Interviewer: The target is an iron-containing alcohol dehydrogenase from Weissella cibaria: ALQAIKLIFDNLETSYKYDPAHPSKEGQEARSKMHYASTLAGMSFANAFLGINHALAHKTGGEFGLPHGLAISIAMKHVIKFNAVTGNVKRTPFPRYETYTAQKDYADIARYLGLQGKNDADLVDALLAKIDTLFAGVEVQPSLSANGVSKADFEKSLDTLPDLVYNDQTTPGNPRQPRLEEIRQLLKDQF

The starting design is a 92-residue minibinder: HPNRAIFIISYAYLAARASELKDELENNPDDFDLDDLIRERNFMRREFNQVLAEIDAAGDPDLDELREDVQEMRDEILEILRRAIEERRRRQ

Folding the sequences together gives this model.
């Protein structure tokens, strides 16, 4: 799982920039590594990137007509920040986790990628910065407003989207149980 | 050209979810009742078909290999789920 995440982080930009009309060894290798990484994805990747990220992406993508991968990209860092807390959080009641480990799990990804940090929180910040760099390198603008969603349309959507996300079938799988107002803030953070 | 990275991100995300489900079905098959399996099959079919439709709408031949990868993975996970559903029905 960590190997698959590292392959994705190391090869996405090169694979994105590969032009098959002008083949290169480096581009073909990056593409092969991306293909292999997609088949190796596992539980650690799922814990880092699934759960409420999917619920947010599904509802914003449907509301604003965004491609699935773009909606996922827009939500990703905000979900990581939401999950990467310590202390007493309201955990998902089923499946019950014995301890809350999300911050450590993200920090472990950062360590495996070779990122530096003094502690787990600093490593999560490094991971978030790495994700920003990755998106910039592949020309993904990770906000709703940068992708053409008007402020008026966004503000109107807040009448309905928080409830839709709260009730999405994938929301119960998030390691931290979100309250409705937290979902509202996650939506606001994406604009 | 459409932004190819969006489709690569979609594929990686779906592949991660399919791989997780495949591992759980292999290691903990009795944790899934029939309703769970049907729900997962419908979810996987819908999500993969959405990404395939988005690729088709982009109309970019540079996405043809990625499209084949997405379709192959969809077909693999749906076959795994079909077999799991048939096995659970036989137990009833």
């Amino acid at each position: 799982a960590l190997q698959a995440i590292k392959l994705i982080f190391d090869n996405l930009e090169t694979s994105y920039k590969y032009d098959p009309a002008h083949p290169s060894k480096e581009g073909q290798e990056a593409r092969s590594k991306m293909h292999y990484a997609s088949t190796l994805a596992g539980m650690s990747f799922a814990n880092a990137f699934l759960g409420i990220n999917h619920a947010l992406a599904h509802k914003t993508g449907g509301e604003f007509g965004l491609p699935h991968g773009l909606a996922i990209s827009i939500a990703m860092k905000h979900v990581i920040k939401f999950n990467a807390v310590t202390g007493n959080v309201k955990r998902t009641p089923f499946p019950r986790y014995e301890t809350y480990t999300a911050q450590k799990d993200y920090a472990d990804i950062a360590r495996y990628l070779g990122l530096q940090g003094k502690n787990d929180a600093d490593l999560v910040d490094a991971l978030l910065a790495k994700i920003d760099t990755l998106f910039a390198g592949v020309e993904v603008q990770p906000s709703l407003s940068a992708n053409g969603v008007s402020k008026a349309d966004f503000e109107k959507s807040l009448d309905t989207l928080p409830d839709l996300v709260y009730n999405d079938q994938t929301t119960p799988g998030n390691p931290r149980q979100p309250r409705l107002e937290e979902i509202r803030q996650l939506l606001k953070d994406q604009f | 050209h459409p932004n190819r990275a969006i489709f690569i991100i979609s594929y990686a995300y779906l592949a991660a979810r399919a791989s997780e489900l495949k591992d759980e079905l292999e290691n903990n098959p009795d944790d899934f009742d029939l309703d769970d399996l049907i729900r997962e099959r419908n979810f996987m079919r819908r999500e993969f078909n959405q990404v395939l439709a988005e690729i088709d709408a982009a109309g970019d031949p540079d996405l043809d290999e990625l499209r084949e990868d997405v379709q192959e993975m969809r077909d693999e996970i749906l076959e795994i789920l079909r077999r799991a559903i048939e096995e659970r029905r036989r137990r009833q």

How do they meet?

Designer: Binder helix 1 lies across target L12, S38, L50 and G69. Helix 2 reaches target H54 and H68, and helix 3 meets target P20 and H35. All structures and binding effects here are computed, not measured.

Interviewer: The first step is Y13E/D62R. Binder Y13 hydrogen-bonds to the target backbone at F49 and H54, while D62 touches target P20. What happens?

Designer: It outperforms the start in silico and becomes the current lead. E13 hydrogen-bonds to target H68, which binder E47 releases, and R62 still touches P20. A carboxylate may suit that histidine.

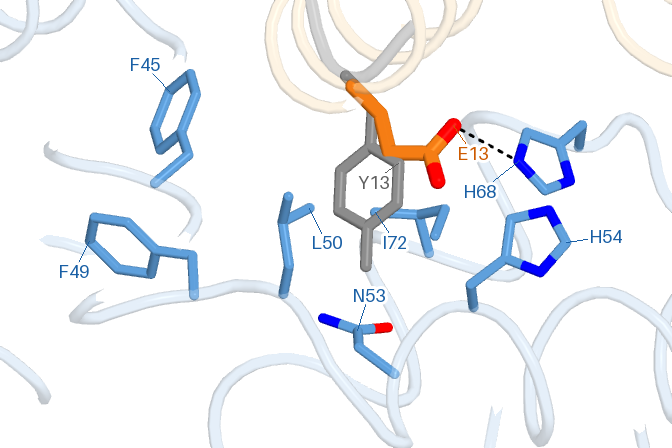
Y13E near target H54, H68 and I72, with the old side chain gray, the new orange and target residues blue. Only one of the repeated predictions is pictured each time, with dashes for its possible hydrogen bonds; the text follows the consensus of the predictions, so the two can differ.

Interviewer: E13Y/D31Q replaces that glutamate and a loop aspartate paired with target R96. The result?

Designer: A predicted loss. Y13 rests against target F49 and L50, but the H68 bond and R96 salt bridge disappear. Either could matter.

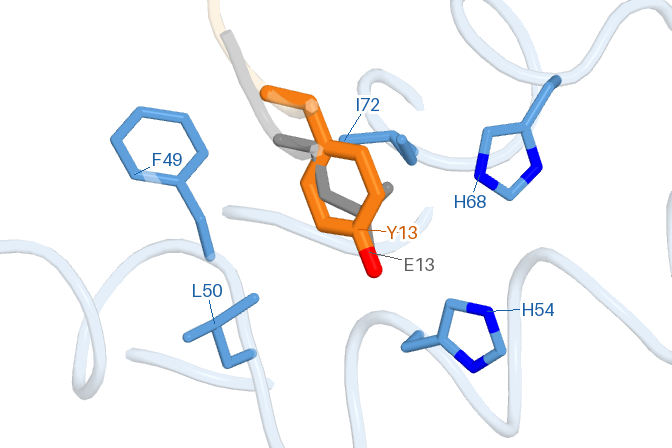
E13Y beside target F49, L50 and H68.

Interviewer: And R4K/Y11H/A12G/E65K? Binder R4 bonds to the backbone of target S15 and Y16, Y11 and A12 lie by target S38, and E65 pairs with target R31.

Designer: It underperforms in silico. K4 keeps only the S15 bond, and K65 abandons R31 for target H35. Lysine probably bridges backbone carbonyls less well than arginine, though no substitution is isolated.

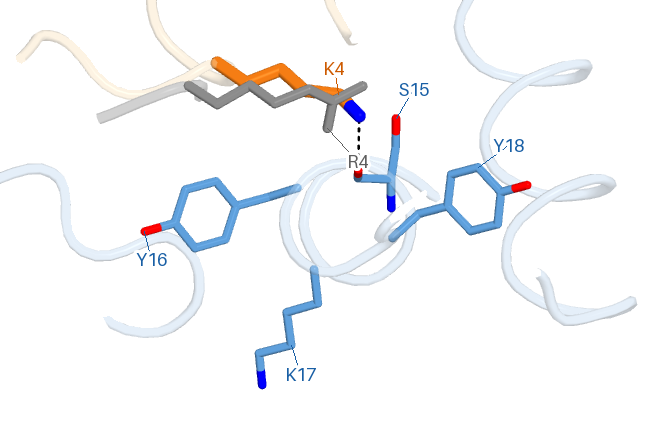
R4K beside target S15 and Y16.

Interviewer: What about A5F/A15F/R39Y/E54R? The original residues touch target V138, S38, Q169 and P67, respectively.

Designer: The predicted loss is large, with no reliable placement of the binder. Phenylalanines may not fit where alanines sit close to the target.

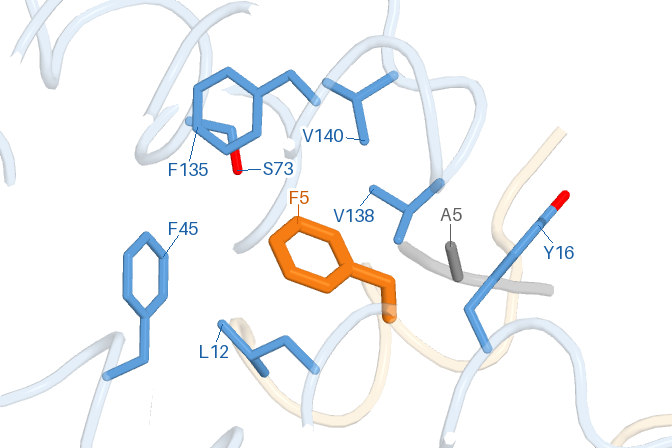
A5F near target Y16 and V138.

Interviewer: E47D/E54F changes helix 2, where E47 hydrogen-bonds to target H54 and E54 to the target backbone at H68. How does it fare?

Designer: It is predicted to be severely damaging, leaving the binding arrangement uncertain. Aspartate may fall short, and phenylalanine's side chain cannot replace that hydrogen bond.

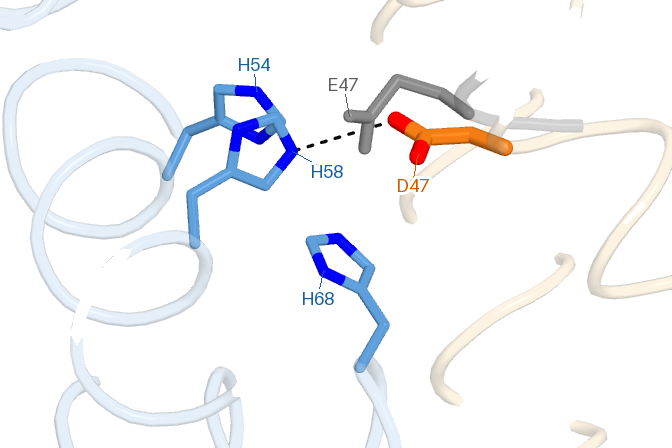
E47D near target H54 and H68.

Interviewer: In N3Y/A16L/E20F/E24M, loop residue N3 bonds to the target backbone at V138 and E139. Along helix 1, A16 touches target F45, E20 grazes A46, and E24 pairs with R96.

Designer: The predicted effect is negative. L16 and F20 reach target F49 and L50, but Y3 and M24 find no lasting partner. The added packing apparently fails to repay the lost polar contacts.

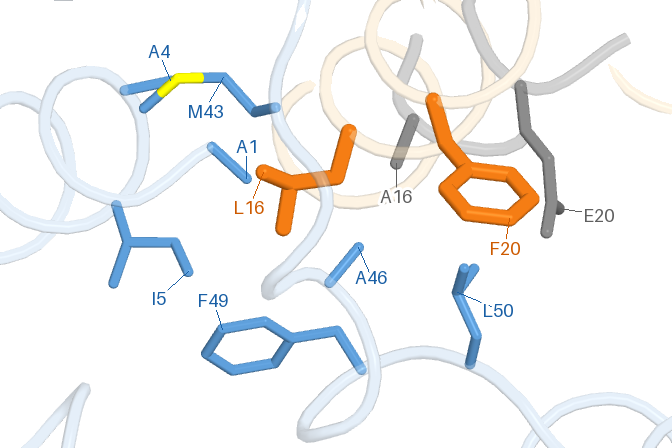
E20F and A16L near target F49 and L50.

Interviewer: N3W/A5M/A16V/E20I revisits three of those positions and adds A5, which sits against target Y16 and V138.

Designer: It is predicted to diminish binding sharply. M5 adds target L12, V16 and I20 meet target A46, and W3 disengages. Losing the asparagine's bonds may again contribute, though the contacts don't explain the size of the drop.

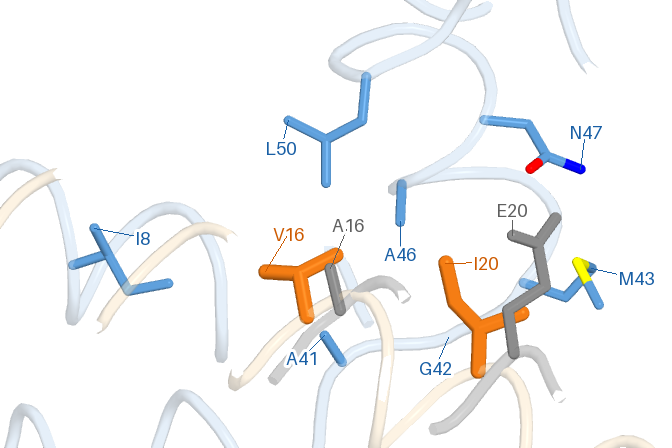
A16V and E20I near target M43, A46 and L50.

Interviewer: How about A15P/E54I/R62E/E65M? These positions contact target S38, H68, P20 and R31, in that order.

Designer: A large predicted loss, without a trustworthy model of the complex. Proline could distort helix 1, while the hydrophobic replacements cannot make the glutamates' polar side-chain contacts.

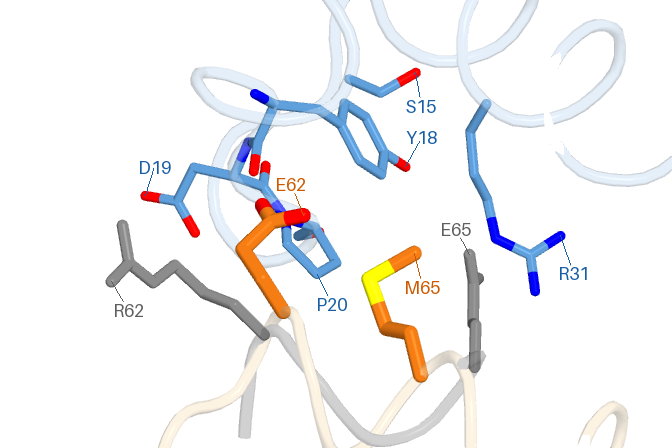
R62E and E65M laid onto the earlier design's pose, near target P20 and R31.

Interviewer: And N28V/E54D? Loop residue N28 only brushes target R96, while E54 engages target P67 and H68.

Designer: This underperforms in silico. Neither new residue holds a contact. Since aspartate keeps the charge, reach seems important at position 54.

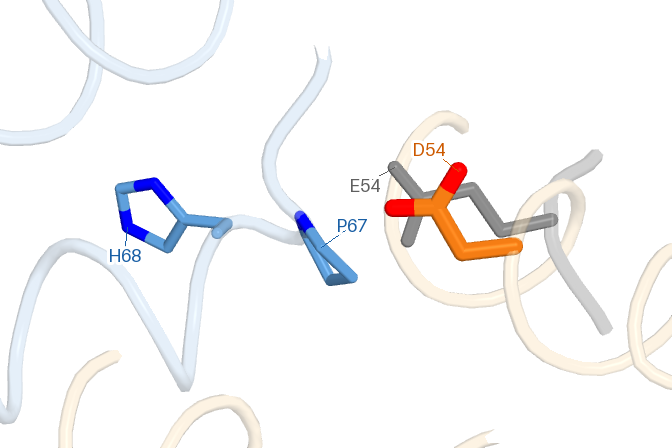
E54D beside target P67 and H68.

Interviewer: S10D/Y11F/A12R/E20F stays within helix 1. S10 bonds to the target backbone at G69, Y11 touches target S38, and A12 and E20 skim the surface.

Designer: The predicted effect is strongly negative, and no dependable pose emerges. Charges at 10 and 12 may be hard to bury.

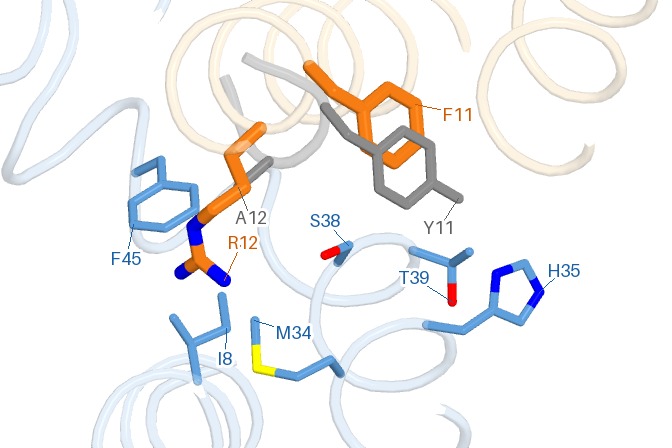
A12R and Y11F laid onto the earlier design's pose, near target M34, S38 and F45.

Interviewer: What of A16L/A18V/E24R/E65P? A16 touches target F45, A18 has no steady partner, and the glutamates pair with target R96 and R31.

Designer: A predicted gain, making this the current lead. L16 lies against target I8 and L50, V18 grazes S38, and P65 meets target P20 and R31, while R24 is free. Better hydrophobic fit plausibly outweighs the lost salt bridges, but A16L also appeared in a losing step, so credit belongs to the set.

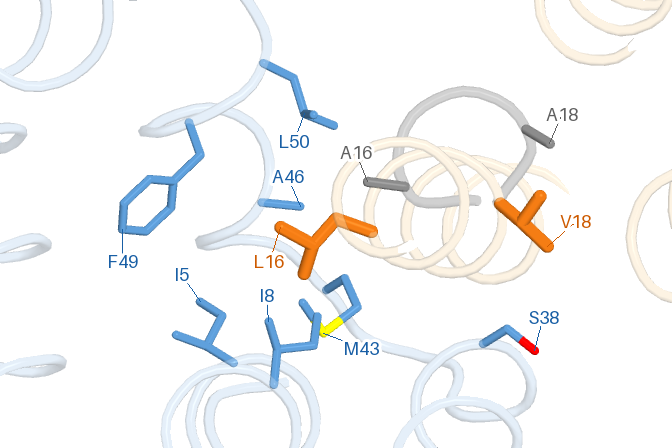
A16L and A18V near target I8, S38 and L50.

Interviewer: Next is Y11F/K22R. Y11 now hydrogen-bonds to target H35, and K22 to the target backbone at S38.

Designer: It is predicted to be tolerated, with little change, so the current lead stays. F11 touches target M34 and H35, and R22 keeps the backbone bond. Binder E76 picks up a bond to H35, perhaps compensating for the missing hydroxyl.

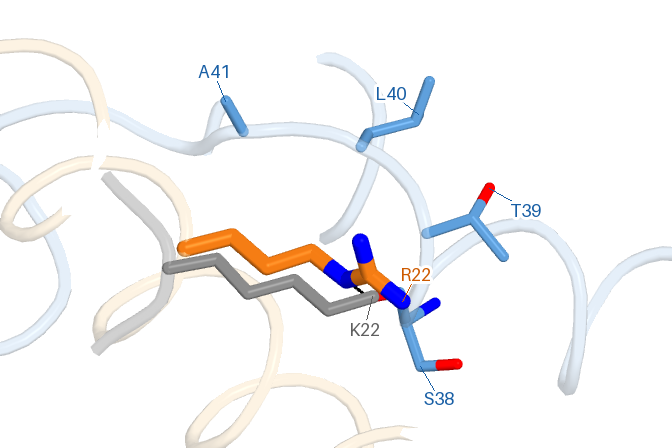
K22R beside target S38, T39 and A41.

Interviewer: And R4K/E20L/E26A/F43M? R4 now bonds to target S15, Y16 and Y18, E20 touches A46, and E26 grazes A41. On helix 2, F43 covers target H54, Q169 and T170.

Designer: It is predicted to diminish binding. K4 loses the Y16 bond, L20 shifts to target N47, A26 has no partner, and M43 retains only T170. Both arginine's branched head and the aromatic ring may be missed.

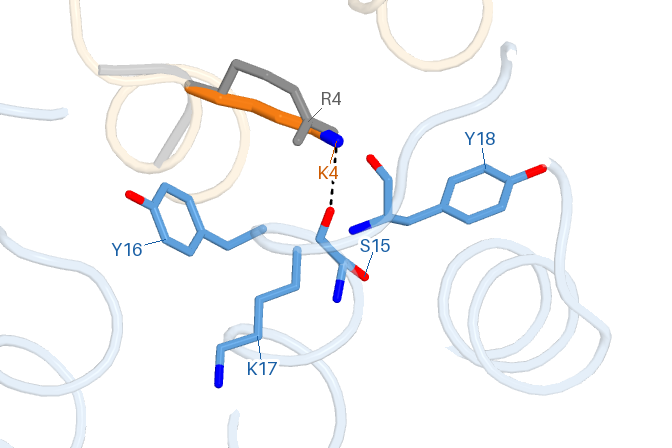
R4K near target S15, Y16 and Y18.

Interviewer: What follows from N3H/I9Q/A15M/E72K? N3 holds its backbone bonds, I9 nestles among target L12, I72 and F135, and A15 and E72 touch target S38 and H35.

Designer: It underperforms badly in silico, and the binder cannot be placed with confidence. A polar glutamine in that hydrophobic pocket is one suspect, and crowding at 15 another.

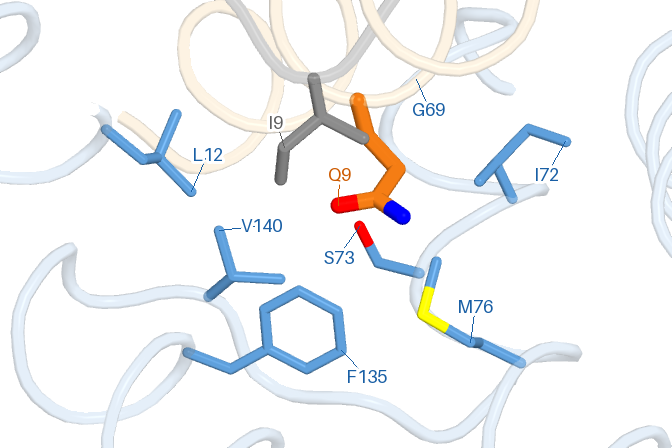
I9Q laid onto the earlier design's pose, among target L12, I72 and F135.

Interviewer: And S19G/D69N/E72D/M73I? S19 bonds to the target backbone at L40, while the helix 3 residues contact target R31, H35 and S38.

Designer: The predicted effect is about neutral, and the current lead stays. None of the replacements keeps a stable contact, suggesting these interactions are dispensable.

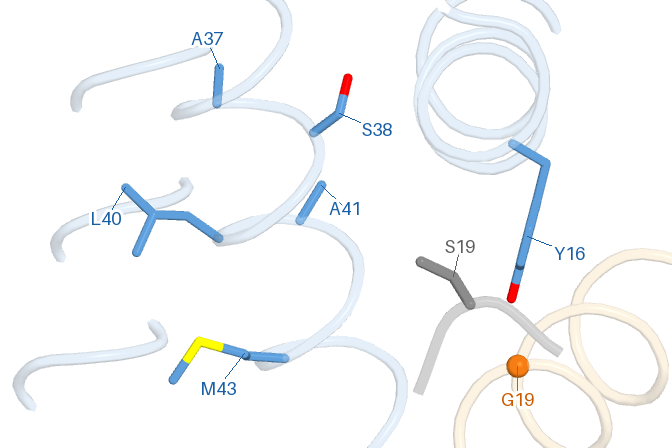
S19G near target L40 and M43.

Interviewer: Which design comes out best overall?

Designer: The one carrying Y13E/A16L/A18V/E24R/D62R/E65P, which far outperforms the start in silico and has a confidently modelled interface: HPNRAIFIISYAELALRVSELKDRLENNPDDFDLDDLIRERNFMRREFNQVLAEIDAAGDPRLDPLREDVQEMRDEILEILRRAIEERRRRQ

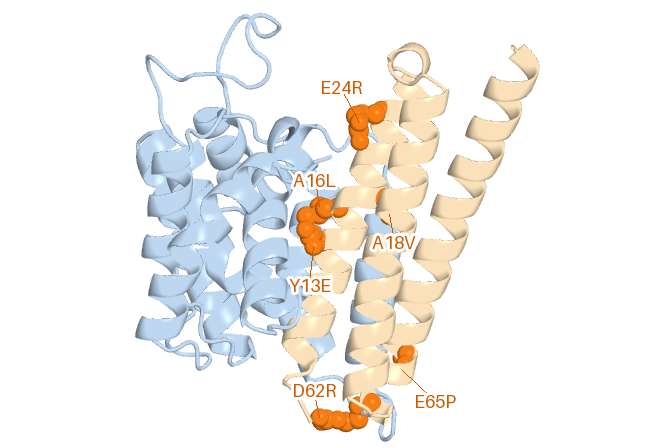
The final complex, with the target pale blue, the binder pale orange and side chains that differ from the start as orange spheres.

Interviewer: So what does this target want from a binder?

Designer: The predictions favor a closely fitting helix 1, with hydrophobic I9 and L16, small residues at 5, 10, 12 and 15, and E13 facing target H68. Around it, they favor binder N3, R4 and a full-length E54 bonding to the target backbone, with F43 and E47 against target H54. Binder positions 19, 69, 72 and 73 look more forgiving.

Because substitutions came in groups, each preference is an inference. Still, the predictions argue against bulk or proline at 15, new charges at 10 and 12, shortening E54, and trading backbone hydrogen bonds for extra hydrophobic surface.